# Side-chain swaps in a nanobody against a reverse transcriptase-like protein

The target was a reverse transcriptase-like protein from Atribacterota, or possibly one domain of it. The site comprised two neighbouring stretches of its chain. One ran from helical Gln62 and Lys63, through a loop of Gly65, Ile66 and Pro67, to Glu68 on a strand. The other ran from helical Arg101 and Asn102, through a loop of Ser103, Pro104 and Ile105, to Gln106 on a strand.

Target sequence: MTEWEAYVDGSYYNHKVGYGAILIHKNKIKNELFGSVPKEFSHSRQVGGELFAVIQVVKWCQKEGIPEITINFDYWGIQKWVTGEWKTNINLTKNYAVFIRNSPIQIHWQKVKSHSGNRLNQYADELAKKGANING

Starting nanobody: QVQLQESGGGLVQPGGSLRLSCAASGTFSTKYALGWYRQAPGKERELVASIRADGRAIYAESVEGRFTISRDNVKNTLYLQMNSLKPEDTAMYYCRDFGSSSWGQGTQVTVSS

Predicted starting complex, target first:
Amino acid sequence: MTEWEAYVDGSYYNHKVGYGAILIHKNKIKNELFGSVPKEFSHSRQVGGELFAVIQVVKWCQKEGIPEITINFDYWGIQKWVTGEWKTNINLTKNYAVFIRNSPIQIHWQKVKSHSGNRLNQYADELAKKGANING
Amino acid sequence: QVQLQESGGGLVQPGGSLRLSCAASGTFSTKYALGWYRQAPGKERELVASIRADGRAIYAESVEGRFTISRDNVKNTLYLQMNSLKPEDTAMYYCRDFGSSSWGQGTQVTVSS
Repeated sequence: MTEWEAYVDGSYYNHKVGYGAILIHKNKIKNELFGSVPKEFSHSRQVGGELFAVIQVVKWCQKEGIPEITINFDYWGIQKWVTGEWKTNINLTKNYAVFIRNSPIQIHWQKVKSHSGNRLNQYADELAKKGANING
Repeated sequence: QVQLQESGGGLVQPGGSLRLSCAASGTFSTKYALGWYRQAPGKERELVASIRADGRAIYAESVEGRFTISRDNVKNTLYLQMNSLKPEDTAMYYCRDFGSSSWGQGTQVTVSS
């Protein structure tokens, strides 16, 4: 298992989309990322927020020089658009997949299970809701 | 425990070229990317070029087409060829082996007439 993990989520709240992410190192929360999302991500609502959360986690890893991270995600497209198991039919998912594939950061994908990731995923969702209201 | 030492910086006129080198005390990571960062005064350190374990080079938009990252496994050296230099490229440049936990000392690049 990687020393670094993230939990990511998006939220559609009051007609706005936010993203949230929790950065964990050796089982301790070290950082929280959240905010509104660009308009192109808003059209996909909660999924757009989760995509943007992953992008922000990866950008943060690049800035910090973190080489490897496990990303705990909820929506299968987060992983499958990157792996090519799902076709990227719109510019949003195509640009997302290209960005992730081109990153120097090694990403391990972990689909959130209802019991094992529920509290941390819920916390990321709460950050996403908070993020939806920042640029209100 | 790879130690990294940057060199090749200096003062150059706009439009000029420099080649930065990064010598490693041991073998570069074969698992993780290698990269070049820069930091201008008062700004955050930014990744400007990286080369992945699979050999693919990736560049920041601000330097694409002007900078080229490469590696020489025989000499155990990472390079950054910088062409068409601009004043905004002025910064301390650092190499990084993403498999290492430390940063090098950096080499200063100053682009000024």

All structures and binding outcomes here were computed, and none should be taken as an experimental result. Nanobody residues are numbered sequentially, without an antibody scheme. Each variant was built on and compared with the best design so far, called the reference, which at first was the starting nanobody.

## The proline patch and its neighbours

The first variant was Ile58Asp/Phe98Val. The nanobody's Ile58, in CDR2, had rested against target Asn102, and Phe98, in CDR3, against target Pro67, Pro104 and Ile105. This was a far poorer predicted binder, with no reliable binding pose. Valine may be too short to span that nonpolar patch, though the new charge at 58 could also have mattered.

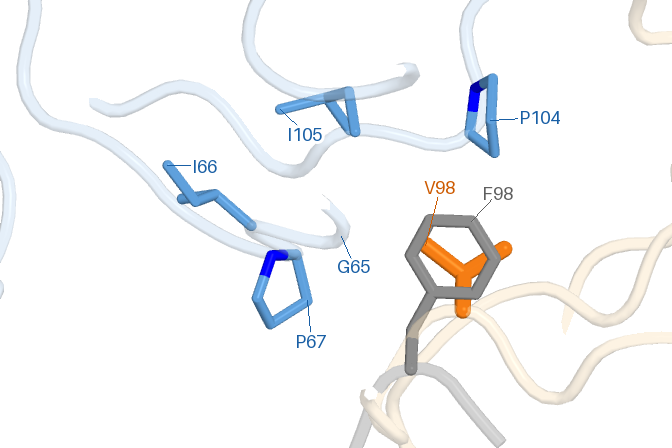
Phe98Val near target Pro67, Pro104 and Ile105, with the old side chain in gray, the new one in orange and target residues in blue. Here and below, any dashes link polar atoms that lie close in one sampled model; the text follows the consensus of the predictions, so the two can differ.

Lys31His/Phe98Val paired the same valine with a swap in CDR1, where Lys31 had formed a salt bridge with target Glu68 and a backbone hydrogen bond to Gln106. It too was a much poorer predicted binder, and its placement was uncertain. The shared valine cast suspicion on losing the ring, but neither swap was isolated.

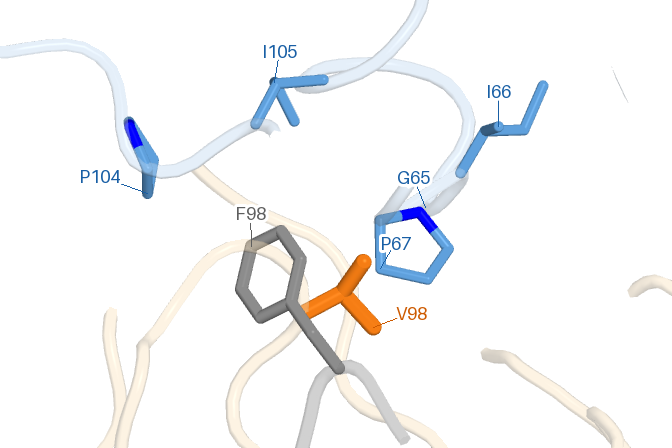
Phe98Val beside target Gly65, Ile66, Pro67, Pro104 and Ile105.

Tyr32His/Phe98Leu changed both Phe98 and CDR1's Tyr32, which had lain against target Pro67, Glu68 and Gln106 and hydrogen-bonded to Glu68. A far poorer predicted binder resulted, again without a dependable pose. Broad aromatic faces stack well on prolines, and both swaps plausibly reduced that cover around Pro67.

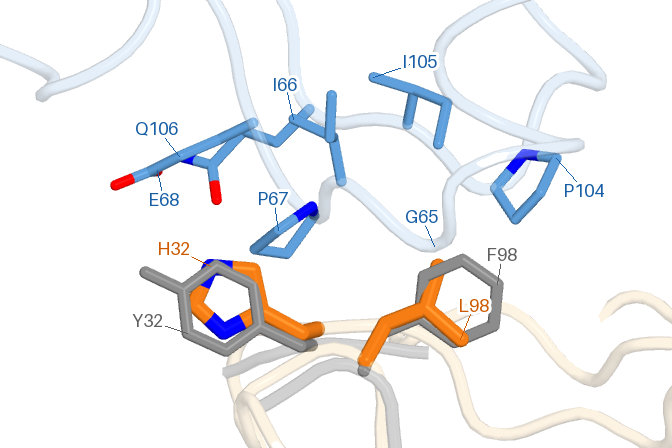
Tyr32His/Phe98Leu with target Pro67, Glu68, Pro104, Ile105 and Gln106.

## Around the Gly65 loop

Arg96Ser shortened a CDR3 residue that had leaned on target Gly65 and hydrogen-bonded to its backbone. The variant was a poorer predicted binder. Ser96 made no lasting contact, the pose shifted, and the nanobody's Arg52 lost its hydrogen bond to the backbone of target Arg101. Glycine leaves its backbone accessible, but serine was probably too short to reach it.

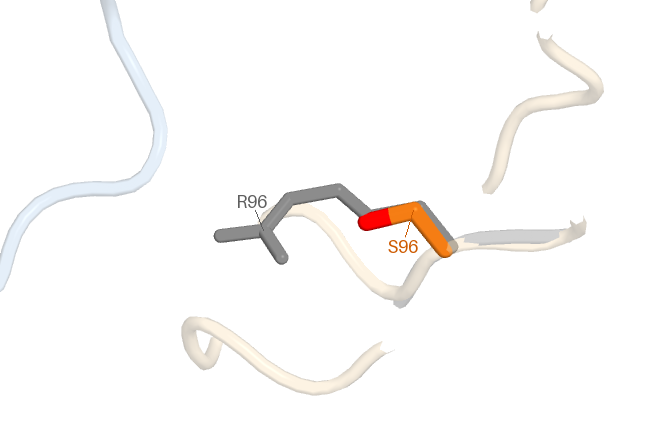
Arg96Ser, with the old binder overlaid on the new pose and no target residue near enough to be drawn.

Ile58Val/Arg96Ser combined that serine with a trimming of the side chain that had touched target Asn102. This pair was a far poorer predicted binder and could not be placed with confidence. Since serine alone had cost less, valine apparently added to the damage in an already weakened interface.

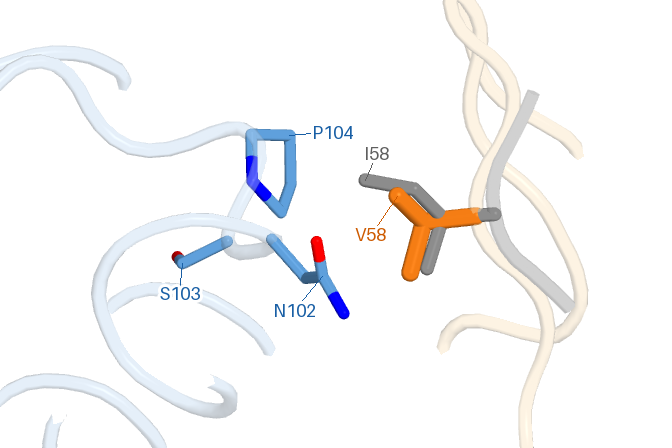
Ile58Val near target Asn102, Ser103 and Pro104.

## CDR1 beside Pro67 and Pro104

Tyr32Ser removed the ring that had covered target Pro67, Glu68 and Gln106. On its own, it made a far poorer predicted binder with no trustworthy pose. Serine retains a hydroxyl, but presumably could neither carry it out to Glu68 nor replace the ring's packing.

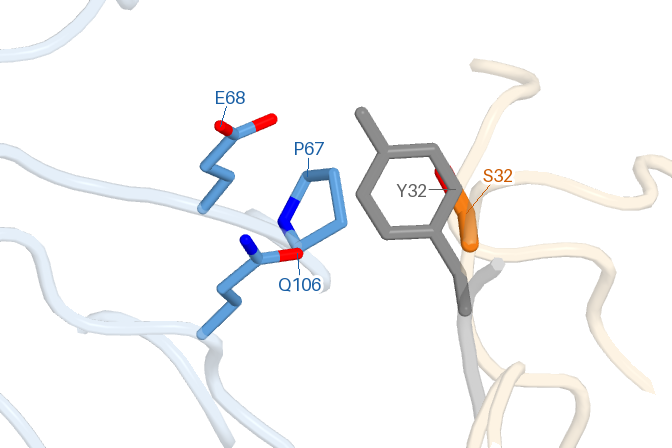
Tyr32Ser facing target Pro67, Glu68 and Gln106.

In Ala33Pro/Phe98Leu, both original residues had touched target Pro104, Ala33 from CDR1 and Phe98 from CDR3. The outcome was a much poorer predicted binder whose pose was unresolved. Proline may have strained the CDR1 backbone, leucine may have fitted the patch badly, or both.

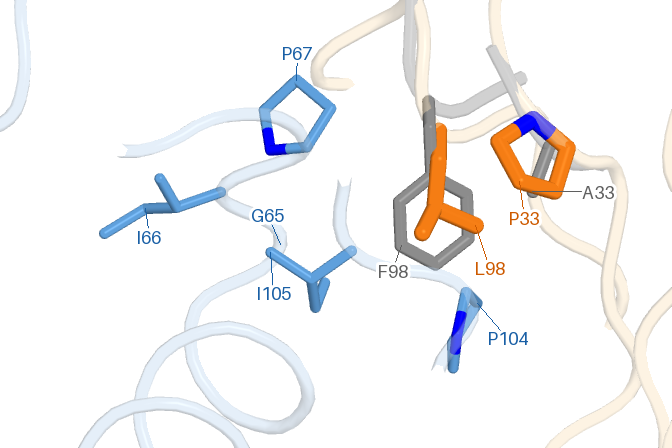
Ala33Pro/Phe98Leu near target Pro67, Pro104 and Ile105.

## CDR2 and the Asn102 edge

Ile58Asn put an amide where the nonpolar isoleucine had met target Asn102. It was a better predicted binder and became the reference. Asn58 only grazed target Gln62, Asn102, Ser103 and Pro104, while the nanobody's Arg52 gained a hydrogen bond to the Ser103 backbone. A small, neutral polar residue may have suited this polar edge and let CDR2 settle.

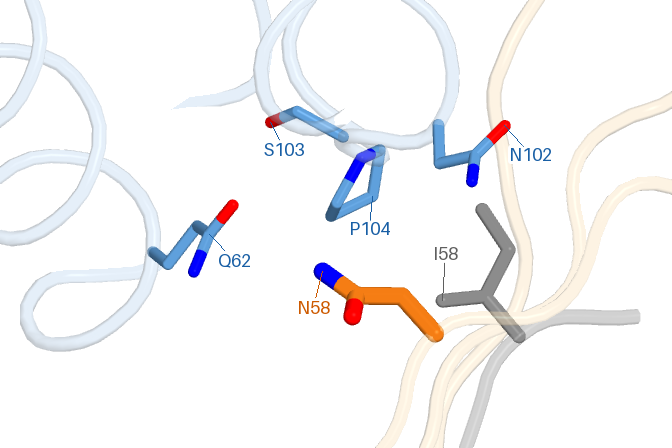
Ile58Asn among target Gln62, Asn102, Ser103 and Pro104.

Arg56Tyr/Phe98Tyr followed. In the new reference, CDR2's Arg56 had only brushed target Arg101 and Asn102, and Phe98 had covered Gly65, Pro67, Pro104 and Ile105. The pair gave a poorer predicted binder. Tyr56 packed against and hydrogen-bonded to Asn102, and framework Tyr37 gained packing with target Gln62. However, Tyr98 no longer lay against Gly65, and Arg52 lost its bond to Ser103. The added hydroxyl at 98 may have sat awkwardly on the nonpolar patch.

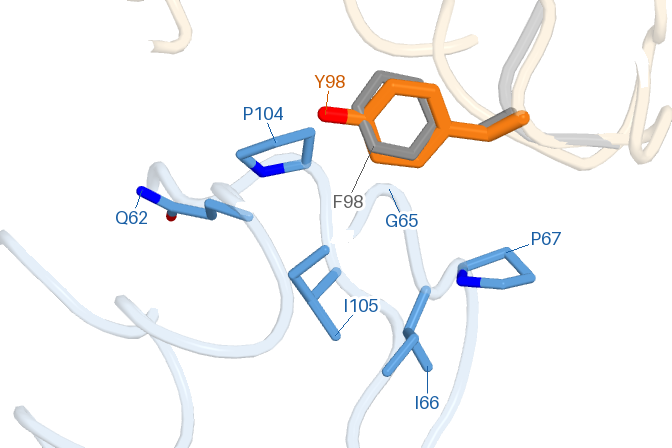
Phe98Tyr with target Gln62, Gly65, Ile66, Pro67, Pro104 and Ile105.

## Facing Glu68 and Pro104

Tyr32Phe/Ser50Asp removed the hydroxyl that had bonded to target Glu68 and charged a CDR2 position that had touched Pro104. This variant was also a poorer predicted binder. Both new residues kept their packing, and the nanobody's Asn58 gained a hydrogen bond to the backbone of target Asn102, but the bond to Glu68 was gone. Either that loss or a carboxylate against proline could explain the decline.

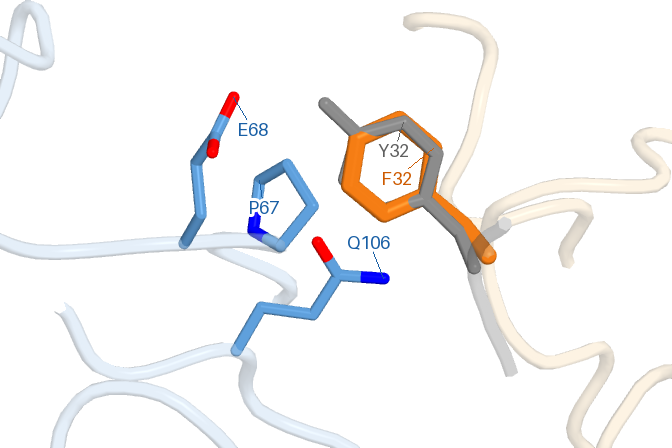
Tyr32Phe beside target Pro67, Glu68 and Gln106.

Tyr32Met/Ala33Trp replaced the ring over target Pro67 with a flexible chain, and the methyl against Pro104 with a bulky indole. It proved a far poorer predicted binder, lacking any well-defined pose. Tryptophan may have crowded Pro104, while methionine offered neither a flat face nor a hydroxyl.

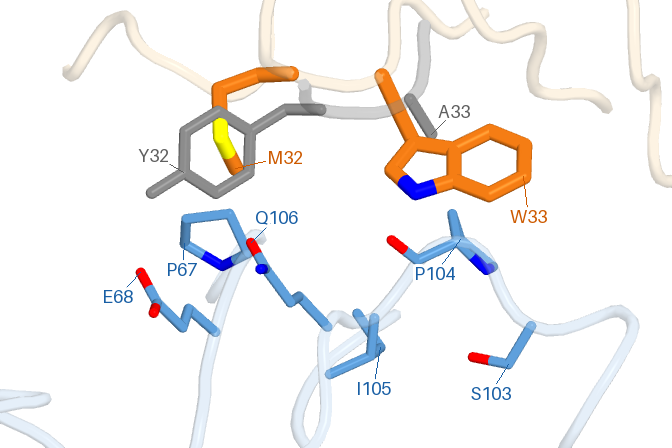
Tyr32Met/Ala33Trp with target Pro67, Glu68, Pro104 and Gln106.

## CDR3 and the rim of the site

Arg96Tyr exchanged the arginine bonded to target Gly65 for an aromatic residue. The result was a far poorer predicted binder. The nanobody adopted a different pose, with Tyr96 against target Pro104 instead. The loss may have reflected this rearrangement more than any inability of tyrosine to reach Gly65.

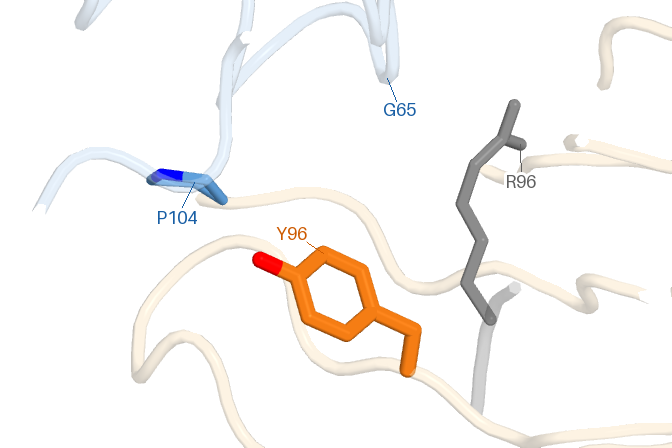
Arg96Tyr with target Gly65 and Pro104.

Asn58Arg/Ser100Arg introduced positive charge at Asn58, which had lightly touched the target around Asn102, and at CDR3's Ser100, which had no stable contact. It was a poorer predicted binder. Arg58 lay against target Asn102, and Arg100 found no lasting partner. A long, charged residue may have suited position 58 less well, though the swaps were not separated.

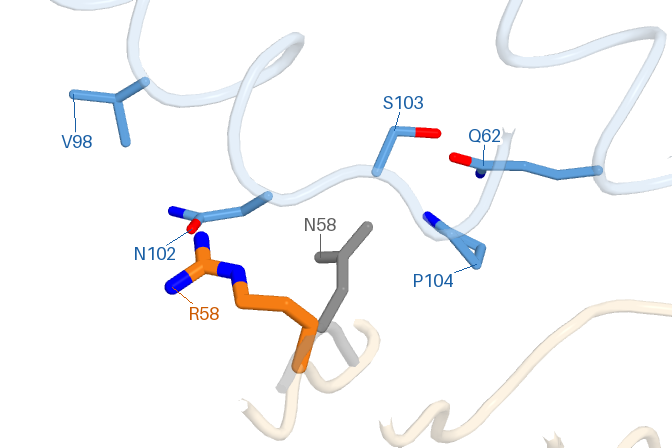
Asn58Arg near target Gln62, Val98, Asn102, Ser103 and Pro104.

Arg56Tyr/Arg96His replaced the nanobody arginines that had skimmed target Arg101 and Asn102 and bonded to Gly65, respectively. As a predicted binder it was about equal to the reference, which was retained. His96 preserved the packing and backbone bond at Gly65, suggesting that arginine itself was not required, and Tyr56 again bonded to Asn102. Arg52 gained packing with target Pro104 but lost its Ser103 bond, and Phe98 reached target Ile66. Gains and losses may have cancelled.

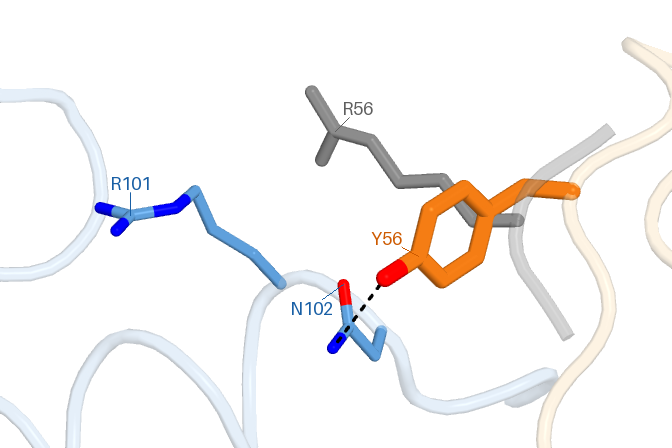
Arg56Tyr next to target Arg101 and Asn102.

Lys31Leu removed the charge from a residue that had paired with target Glu68 and had packed against and backbone-bonded to Gln106. It was neither a clearly better nor a poorer predicted binder, so the reference stood. The pose differed, with Leu31 against target Lys63, so the tie said little about whether leucine suited the original arrangement.

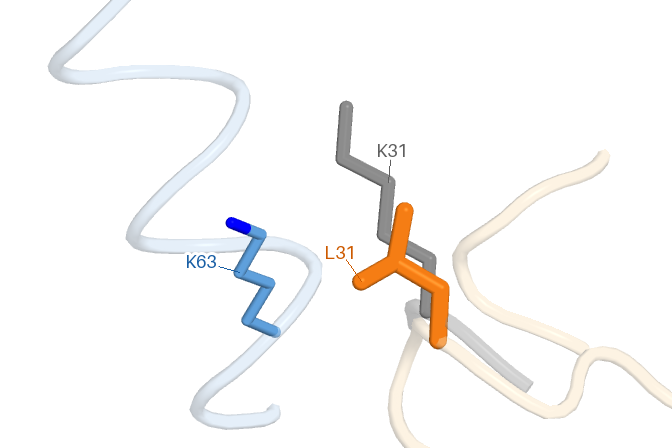
Lys31Leu near target Lys63, with the old binder overlaid on the new pose.

Arg96Tyr/Ser100Arg combined swaps at the residue bonded to target Gly65 and at the serine that had no steady partner. This was a better predicted binder and became the reference. Tyr96 now packed against Gly65 and hydrogen-bonded to its backbone, and the nanobody's Arg56 gained a hydrogen bond to target Asn102. Arg100 still made no stable contact, yet it was the only difference from Arg96Tyr alone. It may have favored this pose indirectly, but the contacts did not explain how.

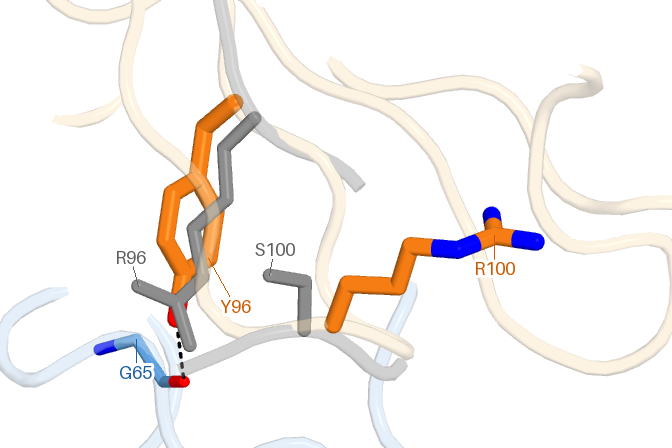
Arg96Tyr/Ser100Arg with target Gly65.

## What the target wants from a binder

The best design carried Ile58Asn/Arg96Tyr/Ser100Arg. It was a far better predicted binder than the starting nanobody, with a confidently modelled interface.

Final nanobody: QVQLQESGGGLVQPGGSLRLSCAASGTFSTKYALGWYRQAPGKERELVASIRADGRANYAESVEGRFTISRDNVKNTLYLQMNSLKPEDTAMYYCYDFGRSSWGQGTQVTVSS

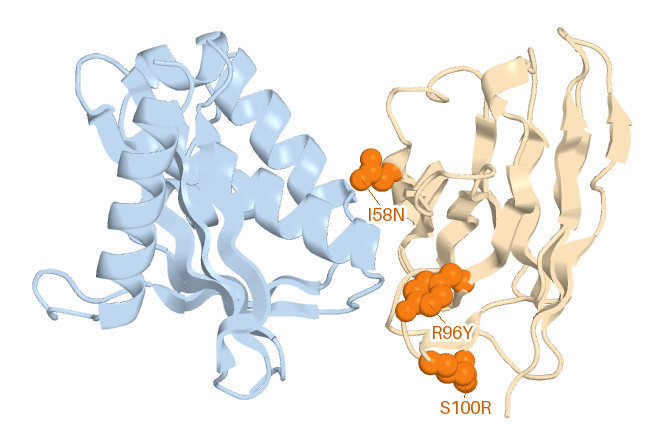
The final complex, with the target in pale blue, the nanobody in pale orange and side chains that differ from the start as orange spheres.

The predictions favored aromatic cover for the target's prolines: nanobody Tyr32 on Pro67, with its hydrogen bond to Glu68, and Phe98 across Gly65, Pro67, Pro104 and Ile105. Every variant that changed either was a poorer predicted binder, although Phe98 was never swapped alone. Small, uncharged Ala33 and Ser50 flanked target Pro104, and variants with proline or tryptophan at 33, or aspartate at 50, scored lower.

At position 96, the models favored a side chain able to hydrogen-bond to the target's Gly65 backbone. Arginine served, as did histidine alongside Tyr56 and tyrosine alongside Arg100, whereas serine and tyrosine alone were swaps to avoid. Along the polar edge, they favored neutral Asn58, with Arg52 and Arg56 bonding to the target's Ser103 backbone and Asn102, respectively.

Framework Tyr37, Glu44 and Leu47 met target Gln62 and Lys63 but were never varied. The nanobody's Lys31 kept its backbone bond to Gln106, while its salt bridge was absent from the final model and so appeared dispensable.